User: How can a small protein grip a surface that mixes greasy and aromatic side chains with charges of both signs? My target is a helix-turn-helix transcriptional regulator from Bacillales, possibly a single domain of it, and the binder is a 79-residue helical minibinder.

Target: MTTTDGEFLTLEEAAEQLGVSKSTLNTYIKQGLETVNISSQPQISKHTIELLKNPVECIRMQINFQEQYLRNQSPEERLSEINEKLSELQIKYNSSSFDEAFKDFNGDSMEDPYDYYLWRDLEEEKEEFDNRHY

Starting binder: SMEEARERYERLYREARYLIIDLAREGIGIRLAQLLAENVEIASPIIEDLLEAGDPAVEQYIDALEVIVNKLREIRDAN

Structure prediction before any mutation:
């Protein structure tokens, strides 16, 4: 049985109904959310929008986008992301050096050691990129 | 009840933080776990506001937080 033509929303209308920015909606589209060109404008079915209004379905879709993003990330994109995240940590701790930022910290006494482990792992991954010249 | 919803939310949030920290310490799934950590921090103030307002819609957002926690558990259990 063929359903009738679905009703469609412009990207602006869809973003408004989902309560997200147009930038966020464009990210969904880049990661695989279906659009249909109507009058040379991308639009999204109302059915899809109604599914995404459910917080559970929305977060499942976000997680799927995040997994696809990571799977498709090039080495160059990953290195750029590592440097961006290191920059954020350097600003947060007012230090350009992991050893300086955490010289007085100790894993047994830290209340929230997440940033220590994150910074350590980012530096290790960056070093691996630098060693892969060949 | 809102009291039960708050208790459930607090357990899930605490578990999410423990999982995120443990994965970072072990260097497992850090890229995805970081993104999931961001999702938790986006959801948390929404849930807090709805709990304070007594809005029954909060249950759907707590369910969404549980989806995130389940994903974190899957990352841990795969390793």
């Amino acid at each position: 049985m063929t359903t009738t033509d679905g009703e469609f929303l412009t990207l602006e209308e869809a973003a408004e109904q989902l309560g997200v920015s147009k930038s966020t909606l464009n990210t969904y589209i880049k990661q695989g959310l279906e659009t249909v060109n109507i009058s040379s404008q991308p639009q999204i079915s109302k059915h899809t929008i109604e599914l995404l209004k459910n917080p559970v379905e929305c977060i499942r879709m976000q997680i799927n986008f995040q997994e696809q993003y990571l799977r498709n990330q090039s080495p160059e994109e990953r290195l750029s992301e590592i440097n961006e995240k290191l920059s954020e940590l350097q600003i947060k701790y007012n230090s350009s050096s992991f050893d300086e930022a955490f010289k007085d910290f100790n894993g047994d006494s830290m209340e929230d050691p997440y940033d220590y482990y994150l910074w350590r792992d980012l530096e290790e991954e960056k070093e691996e990129f630098d060693n892969r010249h060949y | 009840s809102m009291e039960e919803a708050r208790e459930r939310y607090e357990r899930l949030y605490r578990e999410a933080r423990y999982l995120i920290i443990d994965l970072a310490r072990e260097g497992i799934g850090i890229r995805l776990a970081q993104l999931l950590a961001e999702n938790v921090e986006i959801a948390s103030p929404i849930i807090e506001d709805l709990l304070e307002a007594g809005d029954p819609a909060v249950e759907q957002y707590i369910d969404a937080l549980e989806v995130i926690v389940n994903k974190l558990r899957e990352i841990r259990d795969a390793n």

Expert: It has to cover the nonpolar patches while leaving charged groups with water or a suitable partner. All structures and outcomes here are computed, and none is confirmed by experiment. Changes are always in the binder, and each mutant is compared with its parent, the best design so far.

User: Binder I20 rests on target Y114, L32 on target E67 and L70, and Y61 on target P55. Is predicted binding tighter or looser after I20Y, L32T and Y61M?

Expert: Looser, so the parent stays. Y20 and M61 keep the same partners, but T32 only grazes target L70, and binder A24 and R25 lose their contacts with target Y114 and R120, respectively. Short, polar threonine may cover the patch poorly, though any of the changes could be responsible.

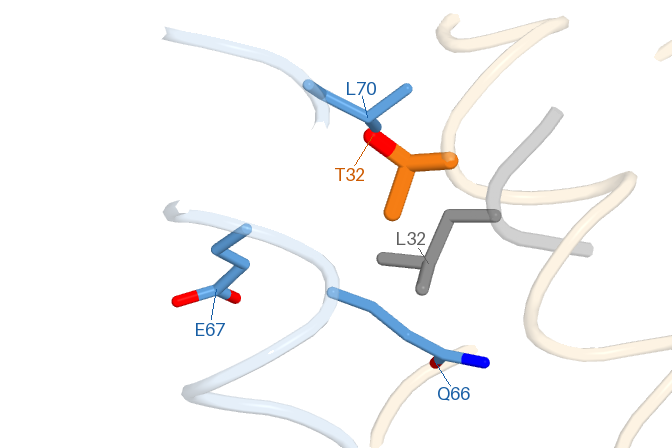
Binder L32T beside target Q66, E67 and L70, with the old side chain gray, the new one orange and target residues blue. Here and below, any dashes link polar atoms that lie close in one sampled model; the discussion ignores those that don't recur across predictions.

User: Binder A24 touches target Y114. In helix 3, I68 meets target I59, while K71 lies on target I63 and pairs with its E67. How does A24I with I68F and K71E compare with the parent?

Expert: It probably underperforms by a wide margin and is dropped. No reliable binding arrangement emerges, so there are no new contacts to read. Crowding by larger side chains and repulsion from target E67 are both plausible.

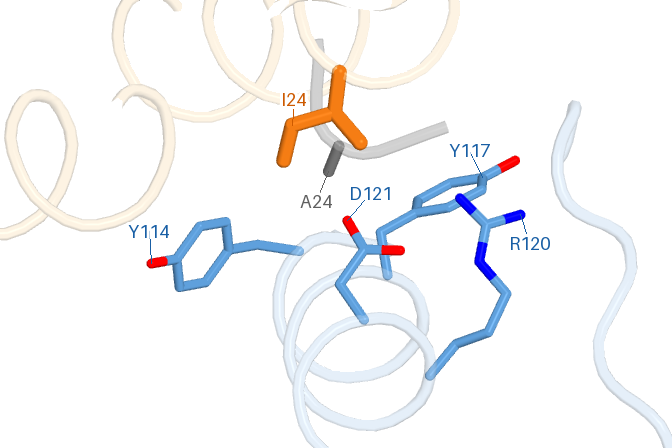
Binder A24I with target Y114, Y117, R120 and D121.

User: Binder R31, in helix 2, lies against target L70 and the similarly charged R78, and hydrogen-bonds to target Q73. Is a mutant with R31M, plus I68A and K71E at those same helix 3 contacts, predicted to out-bind the parent?

Expert: No, it falls far short. M31 settles against target Y69, L70 and E81, A68 hardly reaches target I59, and E71 puts an acid beside target E67. Lost packing and a salt bridge turned repulsive could both contribute.

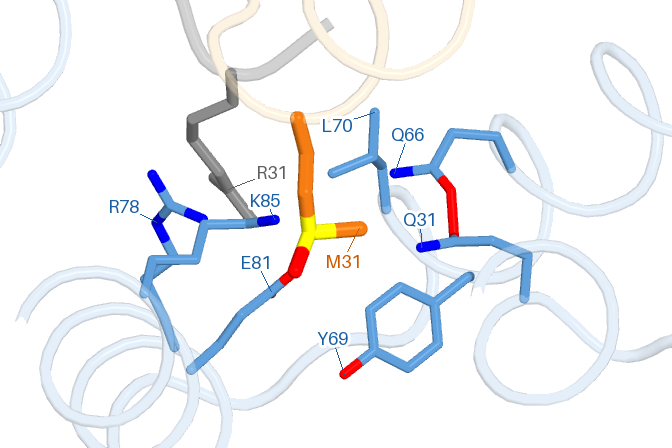
Binder R31M with nearby target residues, including Y69, L70, R78 and E81.

User: With K71Y alone, replacing the lysine that pairs with target E67, is modelled binding tightened or loosened?

Expert: Seemingly neither, so K71 stays. Tyrosine still covers target I63 and now hydrogen-bonds to its E67. The salt bridge appears replaceable by a side chain that offers both packing and a hydrogen-bond donor.

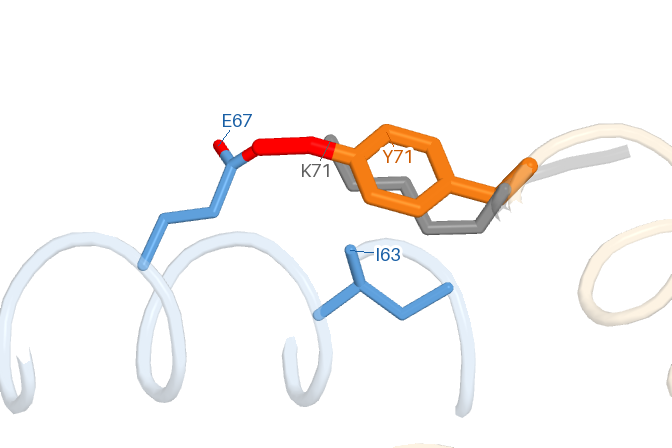
Binder K71Y with target I63 and E67.

User: Binder G27, in the loop after helix 1, just brushes target D121. What does G27K do to predicted affinity?

Expert: It increases, and this mutant becomes the parent. K27 forms a salt bridge with target E124, despite lying near target R120. Binder R31 trades its bond to target Q73 for a salt bridge with target E125, while binder Q34 gains target R78 and A37 gains target Y114. Lysine likely helps by reaching an acid that glycine cannot, perhaps also settling its neighbours.

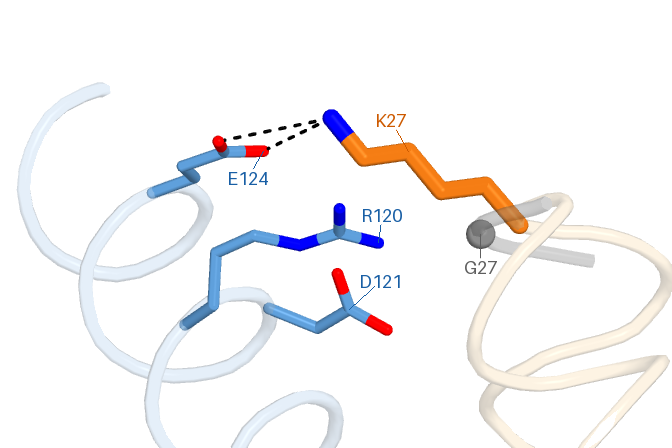
Binder G27K with target R120, D121 and E124.

User: Binder L35, in helix 2, sits against target Q66 and L70. Is L35F expected to outperform the parent at binding?

Expert: No, it underperforms. The ring reaches target Q31, Q62, I63 and Q66 but leaves L70. Binder R31 loses its salt bridge, and Q34 and N39 their hydrogen bonds, suggesting that the bulk disturbs how helix 2 sits.

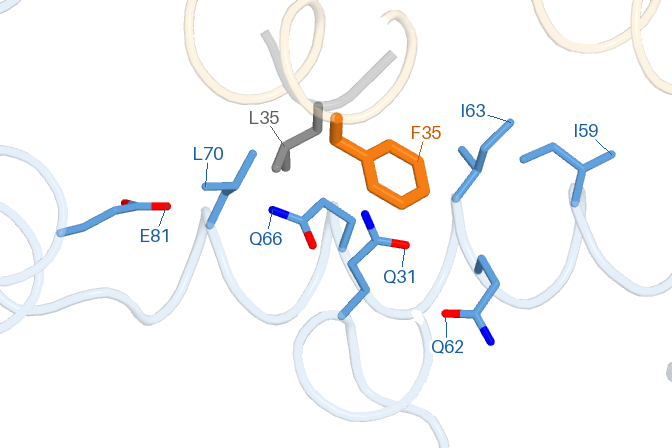
Binder L35F with target residues including Q31, Q62, I63, Q66 and L70.

User: Binder R25 lies on target Y117 and has a backbone hydrogen bond with target R120. Q34 touches target L118 and bonds to its R78; N39 touches target I59 and bonds to its Q66. Tighter or looser predicted binding after R25V, Q34F and N39E?

Expert: Looser. V25 keeps target Y117, F34 meets target Y114, Y117 and L118, and E39 bonds to target Q62 and Q66. Losing the bonds to target R120 and R78 may outweigh those gains, but the changes cannot be separated.

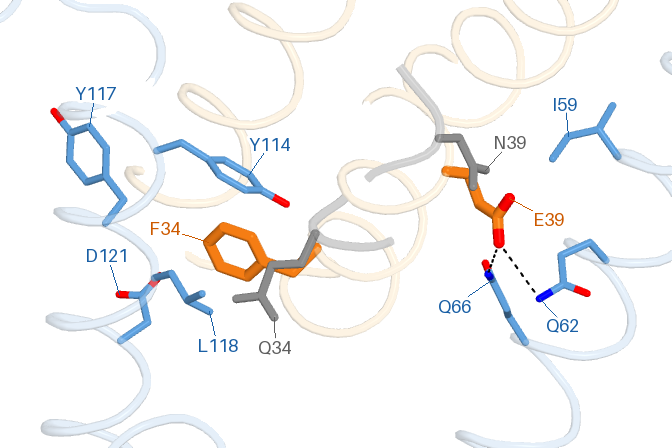
Binder N39E and Q34F with target residues including Q62, Q66, Y114, Y117 and L118.

User: Binder I30, in helix 2, skims target D121, while Q34 bonds to target R78 and K71 pairs with target E67. How does I30A with Q34Y and K71D measure up?

Expert: It probably does far worse than the parent, and its placement is too uncertain to interpret. An acid at binder position 71 again accompanies a large drop, consistent with repulsion from target E67, although always alongside other changes.

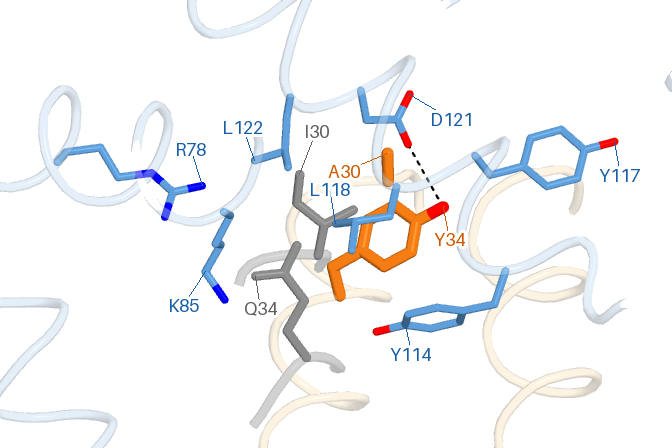
Binder Q34Y and I30A with target residues including R78, L118 and D121.

User: Binder A24, in helix 1, touches target Y114 and makes a backbone hydrogen bond to target R120. Can A24L out-bind the parent in the predictions?

Expert: No, it ties, and alanine stays. Leucine keeps both contacts and adds target L118. There seems to be room here, with little reward for filling it.

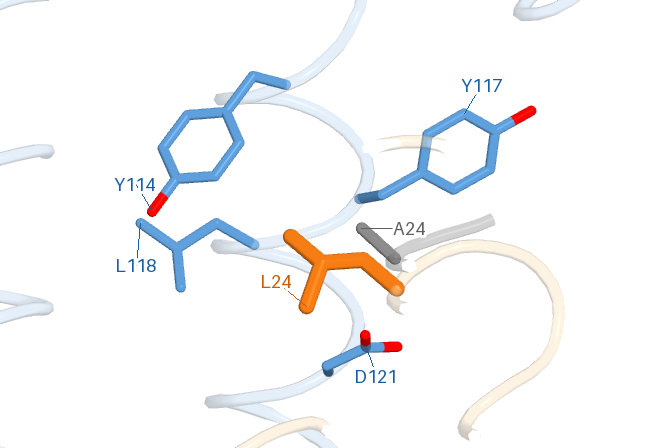
Binder A24L with target Y114, Y117, L118 and D121.

User: Binder R25 contacts target Y117 and R120, R31 contacts target L70, R78 and E125, and Y61 covers target P55. With R25N, R31K and Y61A, is modelled binding tightened or loosened?

Expert: Loosened, by the look of it. N25 and K31 preserve those contacts, but A61 scarcely reaches target P55, and binder A37 leaves target Y114. Reduced packing is a possible cause, with no single change isolated.

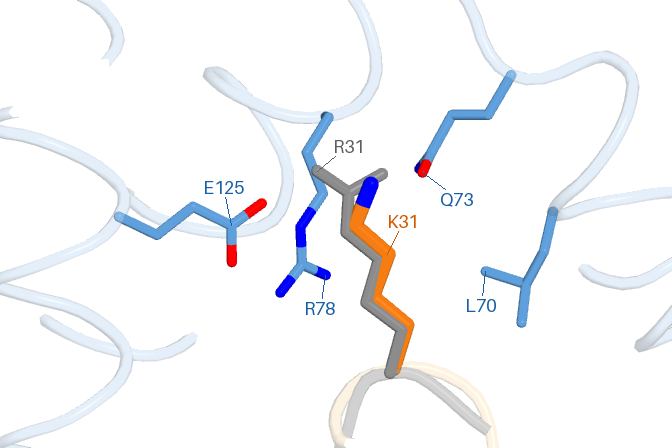
Binder R31K with target L70, Q73, R78 and E125.

User: Binder L36, in helix 2, presses against target I63. How does L36G affect computed affinity?

Expert: It decreases sharply, and no dependable complex is predicted. Glycine removes the nonpolar side chain and tends to destabilize helices, so both the contact and the binder's fold may suffer.

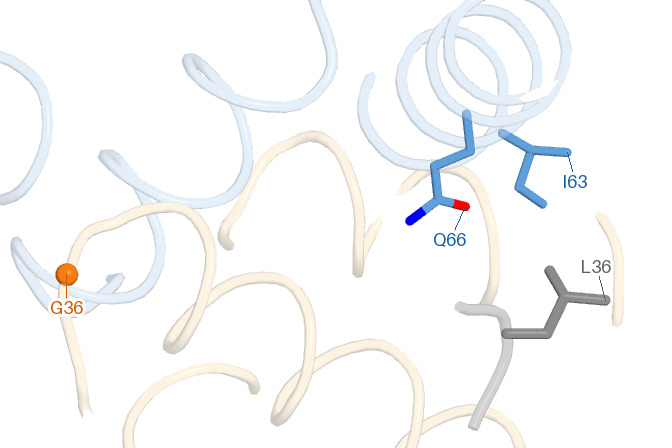
Binder L36G, laid onto the parent's pose, with target I63 and Q66.

User: Binder Q34 hydrogen-bonds to target R78 and touches its L118. Is Q34V predicted to bind better than the parent?

Expert: No, they perform alike, and glutamine stays. Valine only brushes target K85, Y114 and L118, and binder A37 loses target Y114. The bond to target R78 and the A37 contact therefore look dispensable, which weakens them as explanations for earlier losses.

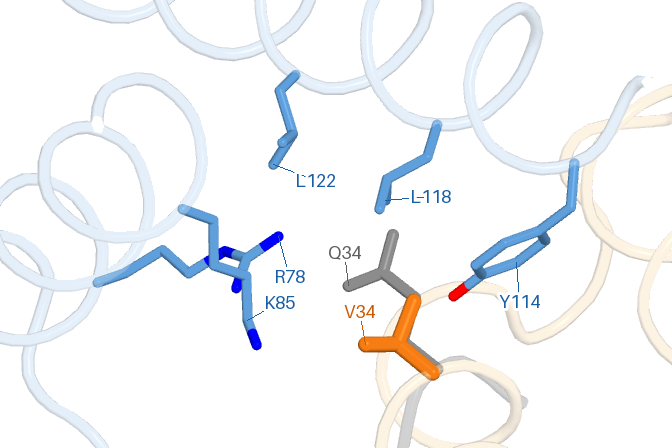
Binder Q34V with target R78, K85, Y114, L118 and L122.

User: Binder R17, in helix 1, forms a salt bridge with target D112, as R31 does with target E125, and A37 touches target Y114. Tighter or looser predicted binding after R17N, R31E and A37G?

Expert: Looser. N17 and G37 make no consistent contact, and E31 keeps target L70 but faces its acidic E125. Lost charge pairing is a reasonable explanation, though glycine may also weaken helix 2.

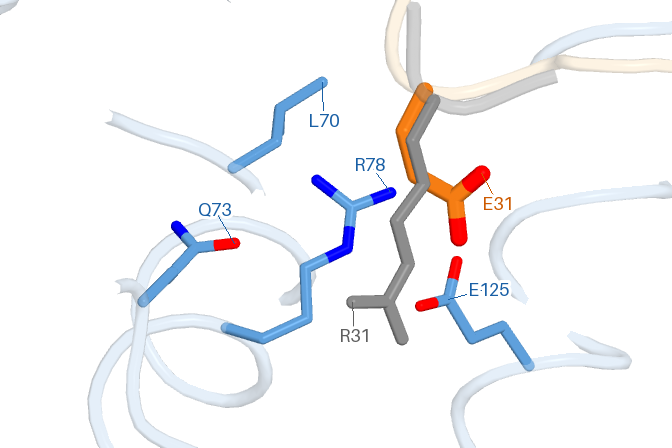
Binder R31E with target L70, Q73, R78 and E125.

User: How does R25Y alone compare with the parent, whose arginine lies along target Y117 and has that backbone bond with target R120?

Expert: It probably underperforms. Tyrosine loses both interactions and merely grazes target R120, while binder R31 switches from target E125 back to Q73. A long, flexible arginine may fit here better than a rigid ring.

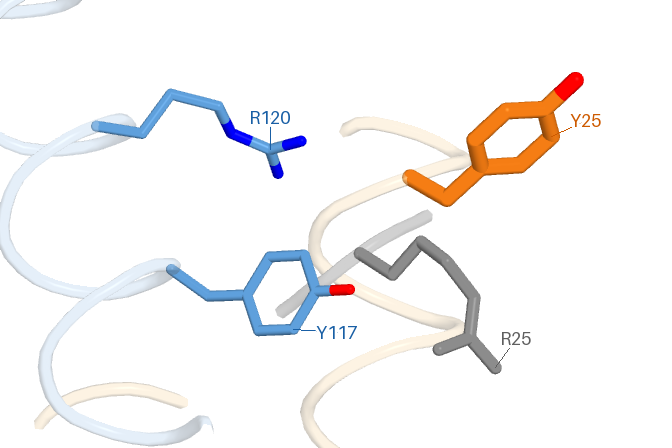
Binder R25Y with target Y117 and R120.

User: Binder I42, in helix 2, touches target T24. Is I42A predicted to out-bind the parent?

Expert: No, it ties, so isoleucine remains. Alanine has no lasting contact with the target, which suggests that this part of the interface contributes little.

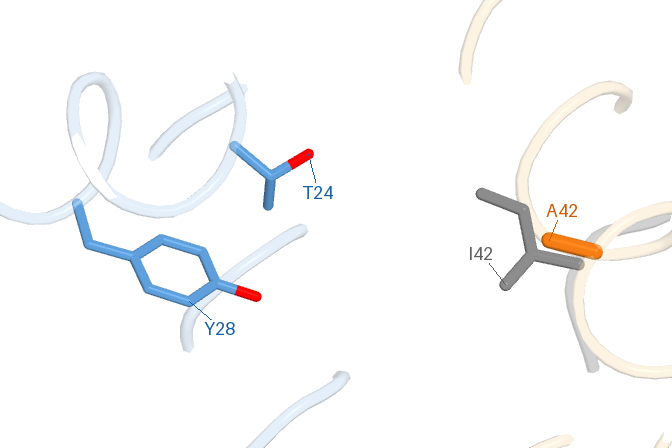
Binder I42A with target T24 and Y28.

User: Binder A24 contacts target Y114 and R120, Q34 target R78 and L118, and I42 target T24. With A24M, Q34R and I42G, is modelled binding tightened or loosened?

Expert: Seemingly neither, and the parent stands. M24 adds target Y117 and L118, G42 loses contact, and R34 pairs with target D121 and E125 near the positive R78. Binder R31 loses target E125 and R25 loses its backbone bond, so gains and losses may cancel.

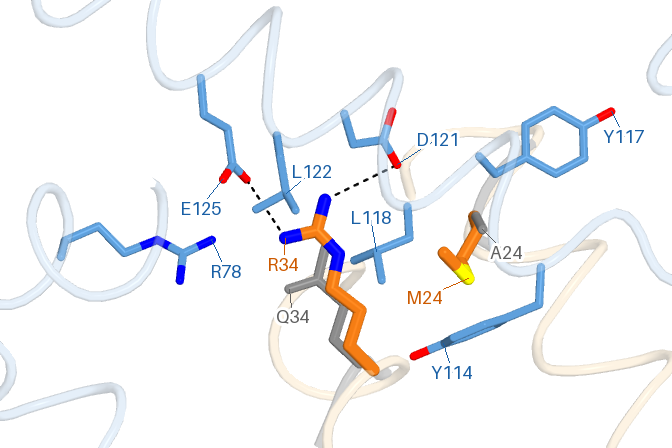
Binder Q34R and A24M with target residues including R78, Y117, L118, D121 and E125.

User: Binder I21, in helix 1, nestles against target P113, Y114 and Y117. L32 meets target E67 and L70, and Y61 target P55. What do I21T, L32M and Y61H do to predicted affinity?

Expert: It increases, and all three carry forward. T21 and H61 keep the same partners, M32 adds target Q66, and binder A64 gains target V56. Flexible methionine may fit better, but these modest differences do not clearly explain the gain or single out a change.

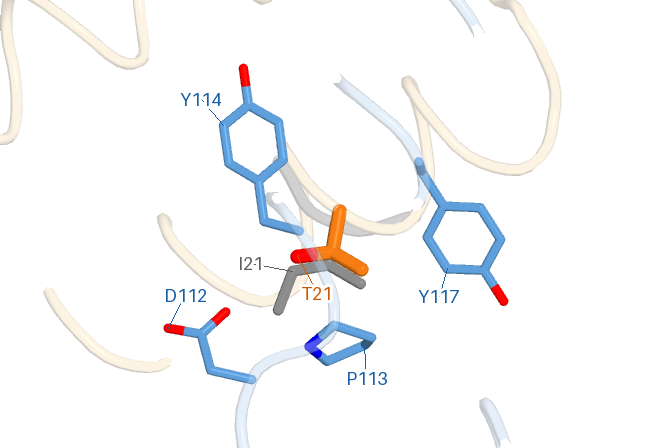
Binder I21T with target D112, P113, Y114 and Y117.

User: Binder R17 pairs with target D112 and touches its Y114, L35 meets target Q66 and L70, and N39 contacts target I59 and Q66. Is R17H with L35F and N39D expected to outperform this parent at binding?

Expert: No, it underperforms. H17 loses the salt bridge, hardly reaching target D112. F35 adds target Y69, and D39 keeps its partners, including the hydrogen bond to target Q66. The missing salt bridge may matter, but L35F was already unfavorable alone.

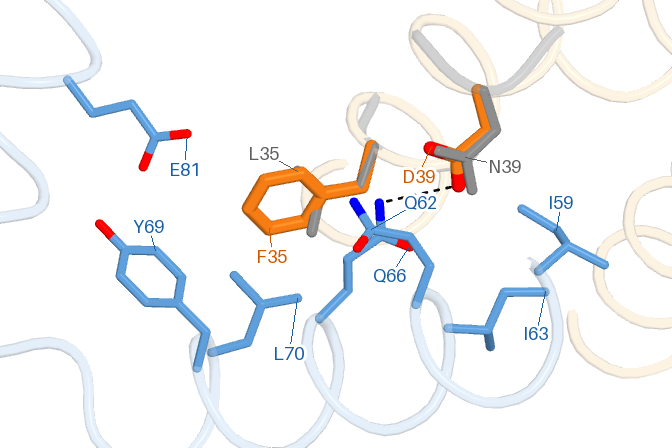
Binder L35F and N39D with target residues including I59, Q66, Y69 and L70.

User: Which design comes out best overall?

Expert: The one carrying G27K, I21T, L32M and Y61H. It is predicted to bind far better than the start, with a confidently modelled interface.

Final binder: SMEEARERYERLYREARYLITDLAREKIGIRMAQLLAENVEIASPIIEDLLEAGDPAVEQHIDALEVIVNKLREIRDAN

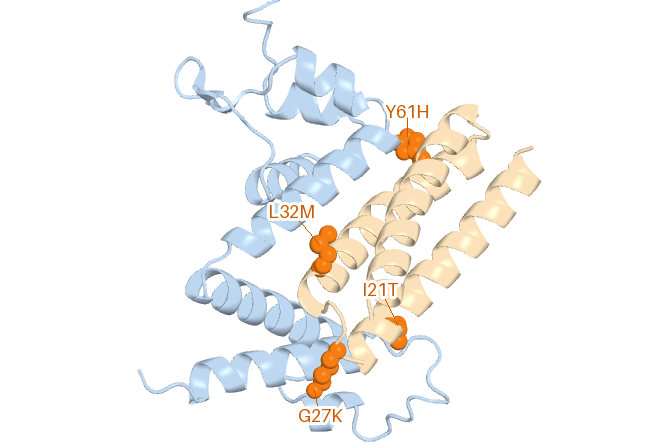
The final complex, with the target pale blue, the binder pale orange and side chains that differ from the start as orange spheres.

User: What does this target want from a binder?

Expert: The predictions favor nonpolar packing along the target helix that runs through P55, I59, I63 and L70, supplied by binder M32, L35, L36, A64, V67 and I68. The clearest evidence is for the leucines at 35 and 36. Binder N39 adds a hydrogen bond to target Q66, while binder I20, T21, A24 and R25 cover the patch around target Y114 and Y117.

They also favor positive side chains facing the target's acids: binder K27 with target E124, R17 with D112, R31 with E125, and K71 with E67. Only K27 shows an isolated gain, and tyrosine serves about equally at 71. Binder positions 24, 34 and 42 tolerate several replacements without predicted benefit.

The predictions argue against glycine at 36, phenylalanine at 35 and tyrosine at 25. Acids at 71 and 31 also look unfavorable, though that evidence comes from combined changes.